# Designing an antibody Fv against a DUF1450 protein

How can an antibody grip a surface where nonpolar side chains, acidic groups and exposed backbone lie side by side? Covering the nonpolar parts releases water, but polar groups buried along with them need new partners. This was the problem posed by a site on a DUF1450 domain-containing protein from Bacillota.

Target sequence: MTEIKFCENNFTFGTEETMKKLKENYSNADVSVEPCLGYCGDCAVGPYALVNDEMIQADTADELYEKIKDMI

Starting Fv: VH: QVQLVQSGAEVKKPGASVKVSCKASGYTITDTAIHWVRQAPGQGLEWMGWIAPRDGKANYAQKVQGRVTMTADTSTSTAYMDLRSLRSDDTAVYYCARIRVHLGFDVWGQGTTVTVSS VL: DIVMTQTPLSLSVTPGQPASISCKSSQSLVNRGGYTDLYWYLQKPGQPPQLLIYEASNRASGVPDRFSGSGSGTDFTLKISRVEAEDVGIYYCMQALSSPFTFGQGTKVEIK

Co-folded model of the target and the binder:
């Protein structure tokens, strides 16, 4: 089961919508959110998530969704 | 031709405020964060914080926390930095910069000189 | 805060000769994705900083191949294989791993 973690502080880049789409479309993924993942630099750059503890970054939240989708 | 164009130079007295603008063109301002970096005369670069124009959330460096407000107007593609209670050590060139994943600060504004003198 | 230490702080170079600038960070700059959040900027006289090198070793678009970045972890180097007059300015390394983002003190490069 793919573990996907979002940072709540990163929602400012639109990742809440990415998170919701993953939850709706992939019941075989464990999608969660935490208040802070401890990577404040990455929160200041753009949208990201941890997929099985690997950091996945993109220029937009929609691109992030597509990258994560390909890893499930 | 991505550009960040900043407002003109300002001369202020201690205790005043300054608001610097940073107009973006050639890309969608809501796609990225805008960071602010300043440089005192003859000194290095000092990061001040950032704004996400998408939802208006900002984060500030501890040194300026409480004196700075960063905002954005997406309808004009413009970011703003408002620094209050100015001191002589706020004399600097203030830059806005766009940040990109992997690339870092790939586009910088031309800089806005703010001089604070009594 | 991650401290970035540059050496030397000043460099006077004969045109056509190589130059090398060291940047050391107080902790590793490798993020969870395996990328190194280390950047090099050149600030030419009277200009804003411009990106030279991203993620320690990649040249930004339009940067001549005489510029190269290397290193990993905490120790980084910018090399200019043959310094030209247009390379004059102040070189800064920067880390973007953790907030606050921090810069080295700068290395002034000039032609002698």
């Amino acid at each position: 089961m793919t573990e996907i973690k979002f940072c709540e502080n990163n929602f400012t880049f639109g990742t809440e919508e990415t998170m919701k789409k993953l939850k709706e479309n992939y019941s075989n993924a464990d999608v969660s959110v935490e208040p802070c993942l401890g990577y404040c630099g990455d929160c200041a750059v753009g949208p990201y998530a941890l997929v099985n503890d690997e950091m996945i970054q993109a220029d937009t939240a929609d691109e992030l969704y597509e990258k994560i989708k390909d890893m499930i | 031709q991505v550009q960040l164009v900043q407002s003109g130079a300002e001369v202020k007295k201690p205790g005043a405020s300054v608001k610097v603008s940073c107009k973006a063109s050639g890309y969608t301002i809501t796609d990225t964060a805008i960071h602010w970096v300043r440089q005192a005369p003859g000194q290095g670069l000092e990061w001040m914080g950032w704004i996400a124009p998408r939802d208006g959330k900002a984060n500030y460096a501890q040194k300026v926390q409480g004196r700075v407000t960063m905002t954005a107007d997406t309808s004009t593609s413009t970011a703003y930095m408002d620094l209050r209670s100015l001191r002589s050590d706020d004399t600097a060139v203030y830059y806005c910069a766009r940040i990109r994943v992997h690339l870092g600060f790939d586009v910088w504004g031309q800089g806005t000189t703010v001089t604070v003198s009594s | 805060d991650i401290v970035m230490t540059q050496t030397p702080l000043s460099l006077s170079v004969t045109p056509g000769q190589p130059a090398s600038i060291s940047c050391k960070s107080s902790q590793s700059l490798v993020n969870r994705g395996g990328y190194t959040d280390l950047y090099w900027y050149l600030q030419k006289p009277g200009q804003p900083p411009q990106l030279l090198i991203y993620e320690a070793s990649n040249r930004a678009s339009g940067v001549p191949d005489r510029f190269s970045g290397s290193g990993s972890g905490t120790d980084f180097t910018l090399k200019i294989s043959r310094v030209e007059a247009e390379d004059v300015g102040i070189y800064y390394c920067m880390q973007a791993l953790s907030s606050p983002f921090t810069f080295g003190q700068g290395t002034k490069v000039e032609i002698k």

All structures and outcomes here were a model's predictions, not laboratory measurements. Binder residues carry H: (heavy chain) or L: (light chain), target residues have no prefix, and numbering is sequential along each chain. Each round was compared with its parent, the best design up to that point.

## Round 1: L:G33W

L:G33 in CDR-L1 only grazed M55. Tryptophan there was computed to be unfavorable, and the parent was kept. The model could not place the variant with confidence, perhaps because the loop needed glycine's small size or flexibility.

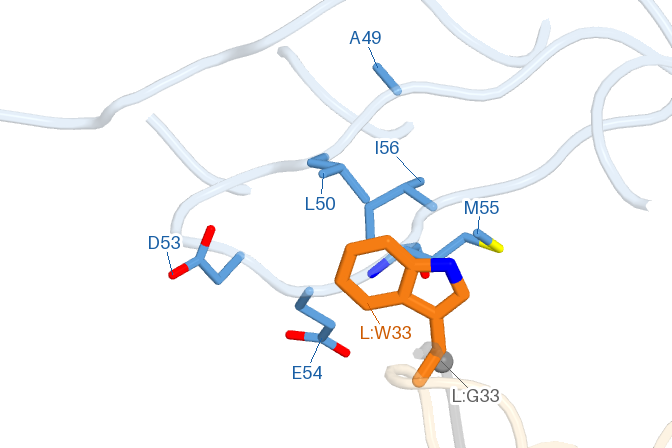
L:G33W laid onto the parent's pose near E54 and M55, with the old side chain gray, the new one orange and target residues blue. The close-ups each come from a single predicted structure, whose polar contacts are dashed; the text follows the consensus of the predictions, so the two can differ.

## Round 2: L:R32Y/G33V/L97Y

L:R32 hydrogen-bonded to Y39 and lay against Y39 and M55, L:G33 grazed M55, and L:L97 in CDR-L3 shared a backbone hydrogen bond with G41. By the model, the variant was less likely to bind. No reliable pose emerged, so contacts could not explain the loss.

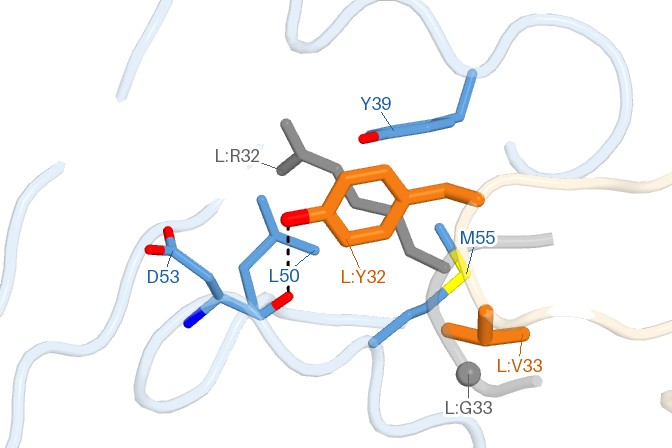
L:R32Y/G33V with Y39, L50, D53 and M55.

## Round 3: H:V101F/L:D37Y

H:V101 in CDR-H3 touched Q57 and A58, while L:D37 in CDR-L1 held its negative charge close to that of D42. The pair of substitutions was predicted to stabilize the complex, and the variant became the parent.

H:F101 spread across D42, V45 through Y48, and Q57, and L:Y37 hydrogen-bonded to D42. Elsewhere, H:A33 gained a backbone hydrogen bond with V45. Broader packing and relief of charge repulsion probably helped, though neither substitution was tested alone.

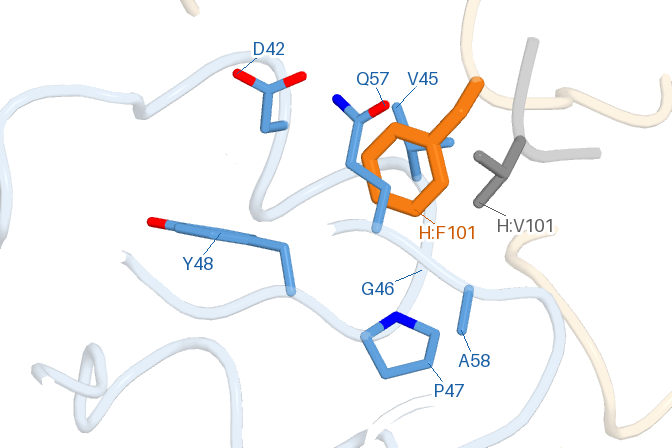
H:V101F with D42, V45, P47, Y48 and Q57.

## Round 4: H:R54Y/L:A96V/L:L97I

H:R54 in CDR-H2 rested on F13 and G14 and formed a salt bridge with E17. L:A96 brushed G41, and L:L97 bonded to its backbone. The combination was predicted to be damaging and was dropped.

H:Y54 covered T12 through G14 without the salt bridge, L:V96 reached V45, and L:I97 lost the G41 bond. The H:A33 bond to V45 also vanished, suggesting that the added packing did not repay the lost polar contacts.

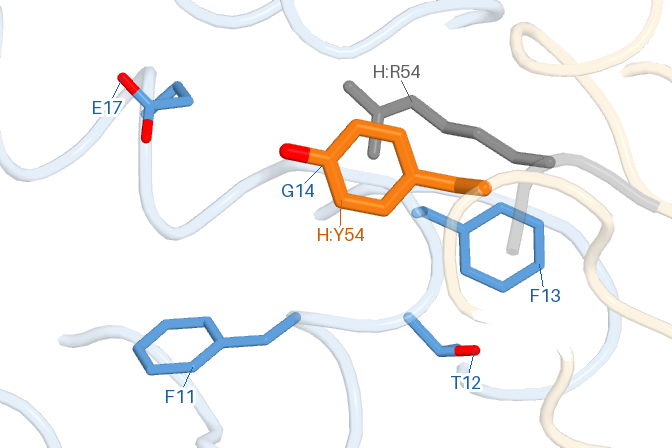
H:R54Y with T12, F13, G14 and E17.

## Round 5: H:R54G/L:R32Y

H:R54 contacted F13, G14 and E17, and L:R32 hydrogen-bonded to Y39 and the L37 backbone. Replacing both arginines was computed to be unfavorable. H:G54 made no lasting contact, and L:Y32 kept only packing against Y39. Either substitution could have been responsible.

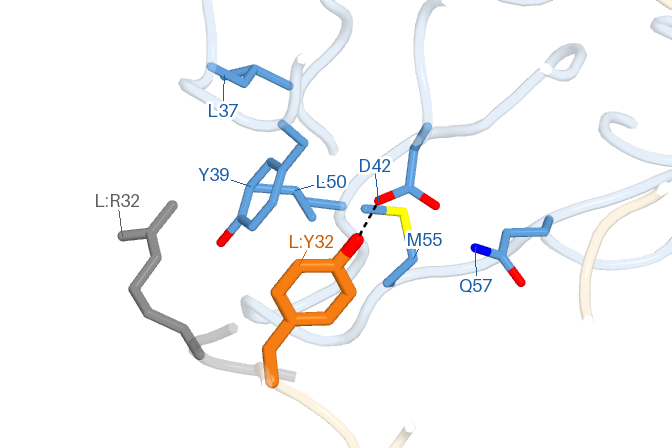
L:R32Y with L37, Y39 and M55.

## Round 6: H:A52M/H:R54Y/L:N31I

H:A52 sat against T12 and F13, H:R54 against F13, G14 and E17, and L:N31 against Y39. The model made this variant far less likely to bind and found no convincing pose. Methionine may have crowded a space that suited alanine, but its effect was not isolated.

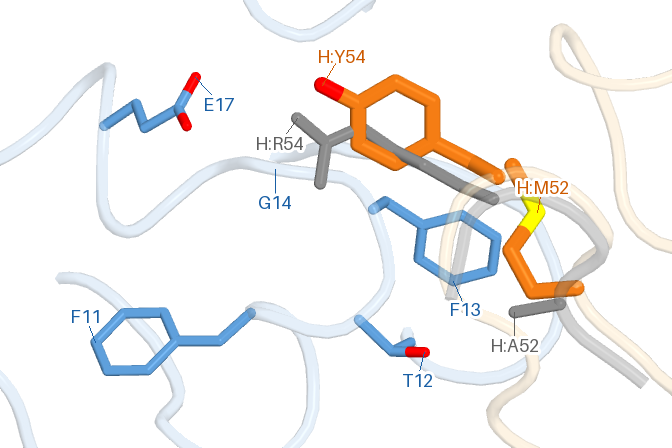
H:A52M/R54Y laid onto the parent's pose near T12, F13 and E17.

## Round 7: H:I99L

H:I99 in CDR-H3 leaned on V45. Exchanging it for its isomer was predicted to destabilize the complex. Leucine still met V45, but the hydrogen bonds from H:A33 and H:H35 to the V45 and A44 backbone disappeared. In this parent, moving a side-chain branch apparently disturbed the neighboring fit.

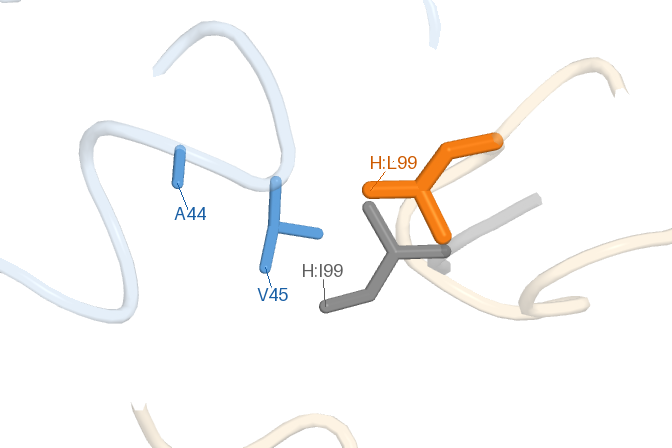
H:I99L with A44 and V45.

## Round 8: H:R100K

H:R100 formed a salt bridge with D59. Lysine in its place was computed to be unfavorable. The bridge survived, but the H:A33 bond to V45 and the contact of H:A52 with F13 did not. Arginine's longer reach and flat guanidinium group may therefore have mattered beyond its charge.

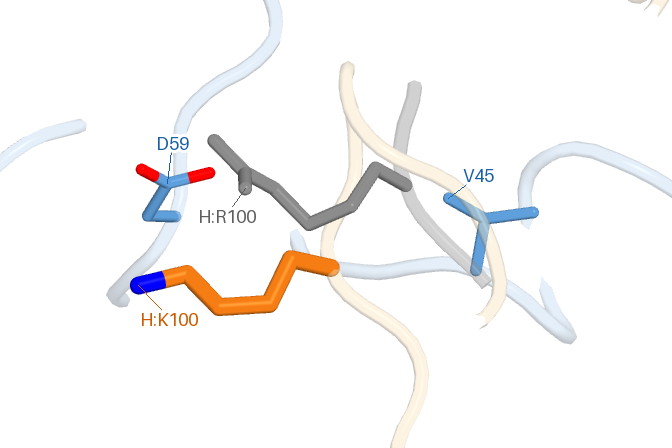
H:R100K with V45 and D59.

## Round 9: H:A33F

H:A33 in CDR-H1 nestled against F13 and V45 and bonded to the V45 backbone. The substitution was predicted to be damaging. The ring touched T12, F13 and A44, but the V45 bond was lost, as were the H:H35 bond to A44 and the contact of H:W50 with F13. The added bulk probably displaced these close contacts.

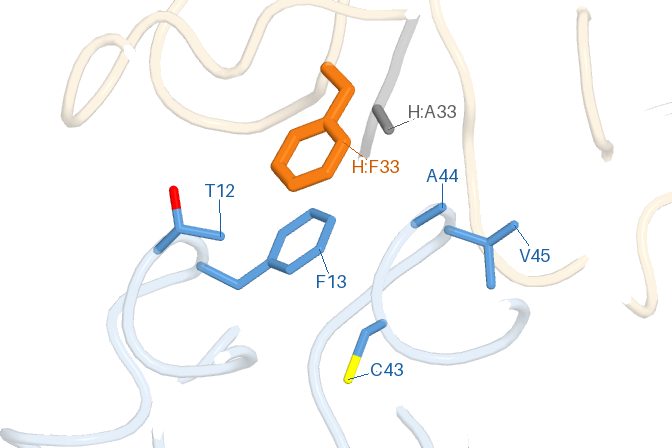
H:A33F with T12, F13, A44 and V45.

## Round 10: H:I99V/F101M

H:I99 touched V45, and H:F101 covered D42, V45 through Y48, and Q57. The variant was computed to be strongly unfavorable, with no dependable pose. Shortening one side chain while removing the other's rigid ring may have undermined the packing around V45.

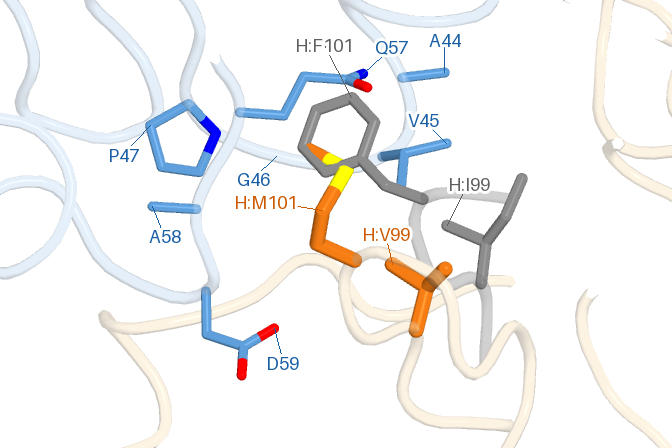
H:I99V/F101M with V45, G46, P47 and Q57.

## Round 11: H:I99D/H:F101I/L:L97S

H:I99 and H:F101 both lay on V45, and L:L97 bonded to the G41 backbone. These substitutions were predicted to destabilize the complex severely, and its geometry was uncertain. A carboxylate beside nonpolar V45 would be costly to bury, although the other changes may have contributed.

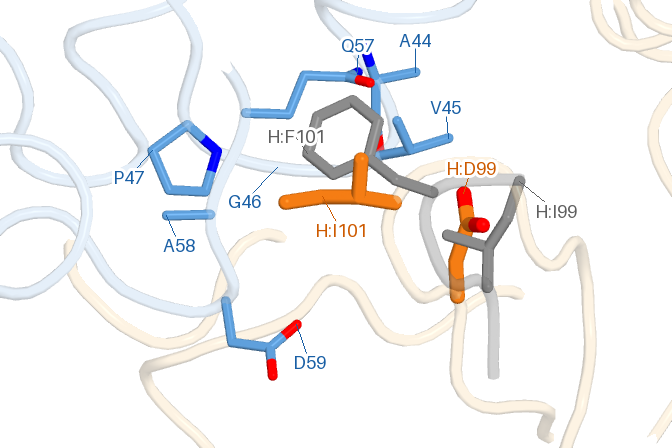
H:I99D/F101I with A44, V45, P47 and D59.

## Round 12: H:W50Q/L:A96Q

H:W50 in CDR-H2 spanned T12, F13, C43 and A44, while L:A96 brushed G41. With glutamines at both positions, binding was less likely by the model. H:Q50 retained only A44, L:Q96 reached V45, and the H:A33 backbone bond was lost. Removing the broad indole ring and crowding V45 were both plausible causes.

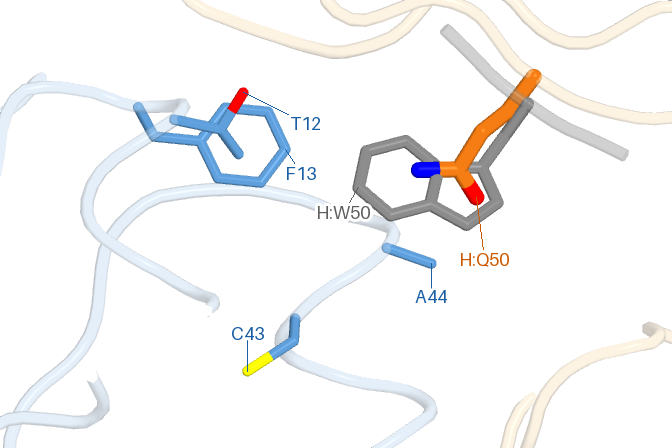
H:W50Q with T12, F13, C43 and A44.

## Round 13: H:I99L/H:F105R/L:R32P

In the parent, still that of round 3, H:I99 touched V45, H:F105 in CDR-H3 had no persistent target contact, and L:R32 bonded to L37 and Y39. The combination was predicted to be highly advantageous and was carried forward.

H:R105 formed a salt bridge with D59, as did the unchanged H:R98. H:L99 only skimmed V45, and L:P32 skimmed G38. Gathering positive charge around D59 was a plausible source of the gain, but no substitution could be credited alone. Notably, H:I99L had been unfavorable by itself.

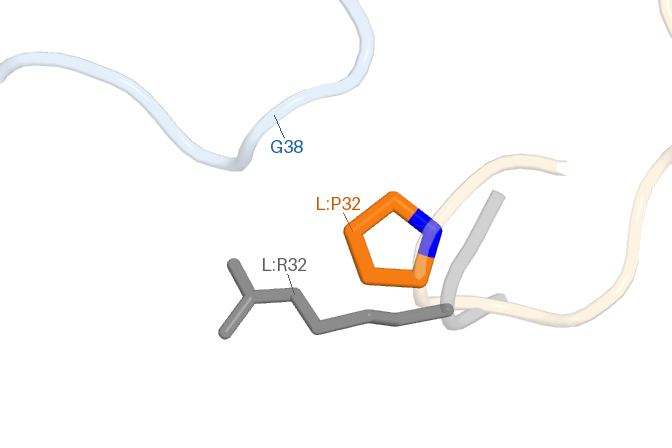
L:R32P near G38, with the earlier binder laid onto the new pose.

## Round 14: H:H102S

H:H102 in CDR-H3 hydrogen-bonded to D42 and touched M55 and Q57. Serine was computed to be favorable, giving a new parent. It kept the D42 bond and gave up the packing, while H:H35 gained contact with V45, H:W50 with T12, and H:F101 with G41. A smaller polar group may have let its neighbors settle closer.

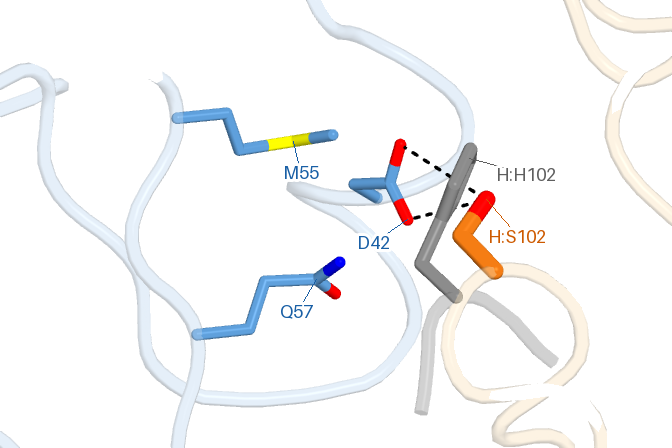
H:H102S with D42, M55 and Q57.

## Round 15: H:R54L/D55L

H:R54 lay on F13 and G14, and H:D55 hydrogen-bonded to T12. The leucine pair was predicted to be damaging and was not kept. H:L54 still touched F13 and H:L55 touched T12, but the hydrogen bond and the G14 contact were gone. This edge of the site seemed to prefer polar partners.

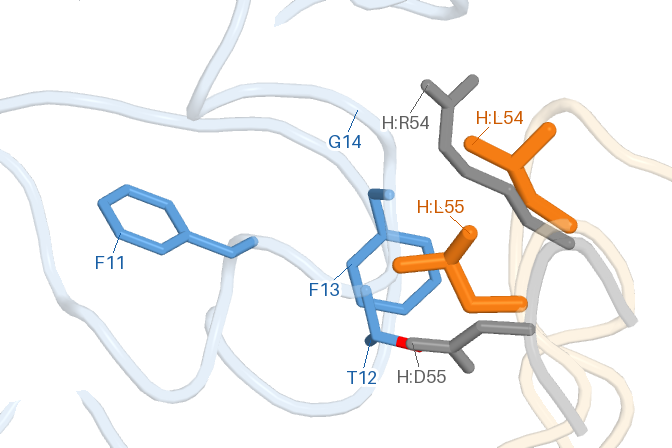
H:R54L/D55L with T12, F13 and G14.

## Round 16: H:D31K/R100S

H:D31 in CDR-H1 touched T60, while H:R100 bridged to D59 and bonded to the A58 backbone. The model judged the variant less likely to bind. H:K31 reached D59 without forming a salt bridge, and H:S100 merely grazed D42 and V45. The relocated positive charge apparently could not replace the arginine.

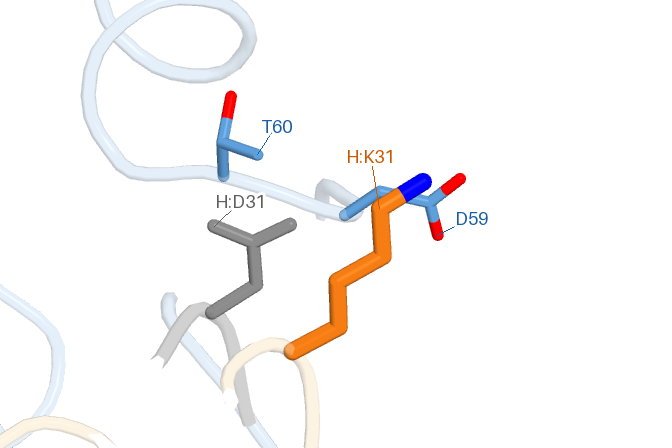
H:D31K with D59 and T60.

## Round 17: H:T32K

H:T32 in CDR-H1 made glancing contact with F13, V45 through P47, and D59. Lysine was predicted to destabilize the complex. It formed a salt bridge with D59, but H:R98 lost its own, and H:H35 lost packing against A44 and V45. The new charge probably competed with an existing partner.

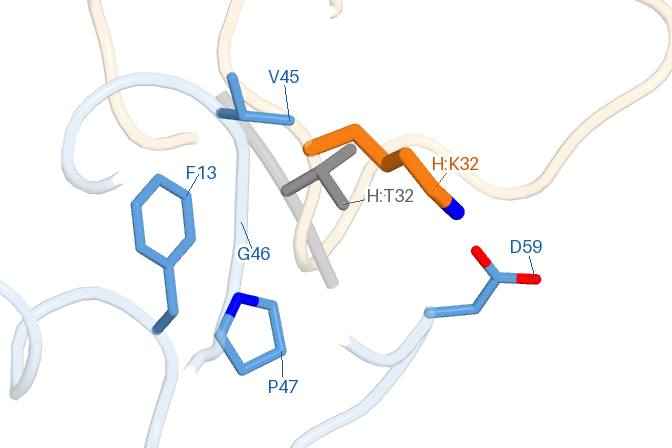
H:T32K with F13, V45, P47 and D59.

## The best design and what the target wanted

The best design came from round 14 and carried H:I99L/V101F/H102S/F105R and L:R32P/D37Y. By the model, it was far more likely to bind than the start, and its interface was predicted with confidence.

Final Fv: VH: QVQLVQSGAEVKKPGASVKVSCKASGYTITDTAIHWVRQAPGQGLEWMGWIAPRDGKANYAQKVQGRVTMTADTSTSTAYMDLRSLRSDDTAVYYCARLRFSLGRDVWGQGTTVTVSS VL: DIVMTQTPLSLSVTPGQPASISCKSSQSLVNPGGYTYLYWYLQKPGQPPQLLIYEASNRASGVPDRFSGSGSGTDFTLKISRVEAEDVGIYYCMQALSSPFTFGQGTKVEIK

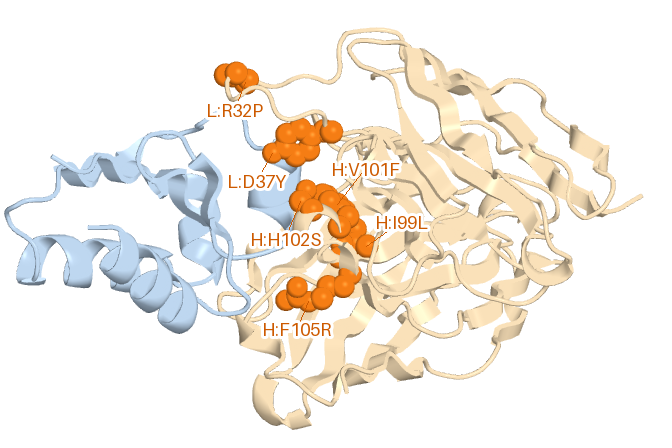
The final complex, with the target pale blue, the binder pale orange and side chains that differ from the start as orange spheres.

The predictions favored a different treatment for each of the site's main acids. D59 was met by arginines at H:98, H:100 and H:105, whereas D42 took neutral hydroxyl groups from H:S102 and L:Y37. The surface from T12 and F13 to G41, A44 and V45 suited aromatic H:W50 and H:F101 beside small H:A33 and H:A52, with polar H:R54 and H:D55 at its edge. H:A33, H:H35 and L:A96 supplied hydrogen bonds to the backbone of V45, A44 and G41, respectively, while CDR-L1 covered Y39.

The predictions argued against bulky rings at H:33 and L:33 and against lysine at H:32 or H:100. Less directly, because the evidence came from combined substitutions, they disfavored an acid facing D42 or V45 and the removal of the rings at H:50 and H:101. Above all, they favored preserving the hydrogen bonds to the A44 and V45 backbone, since variants that lost either fared worse even when they gained contacts elsewhere.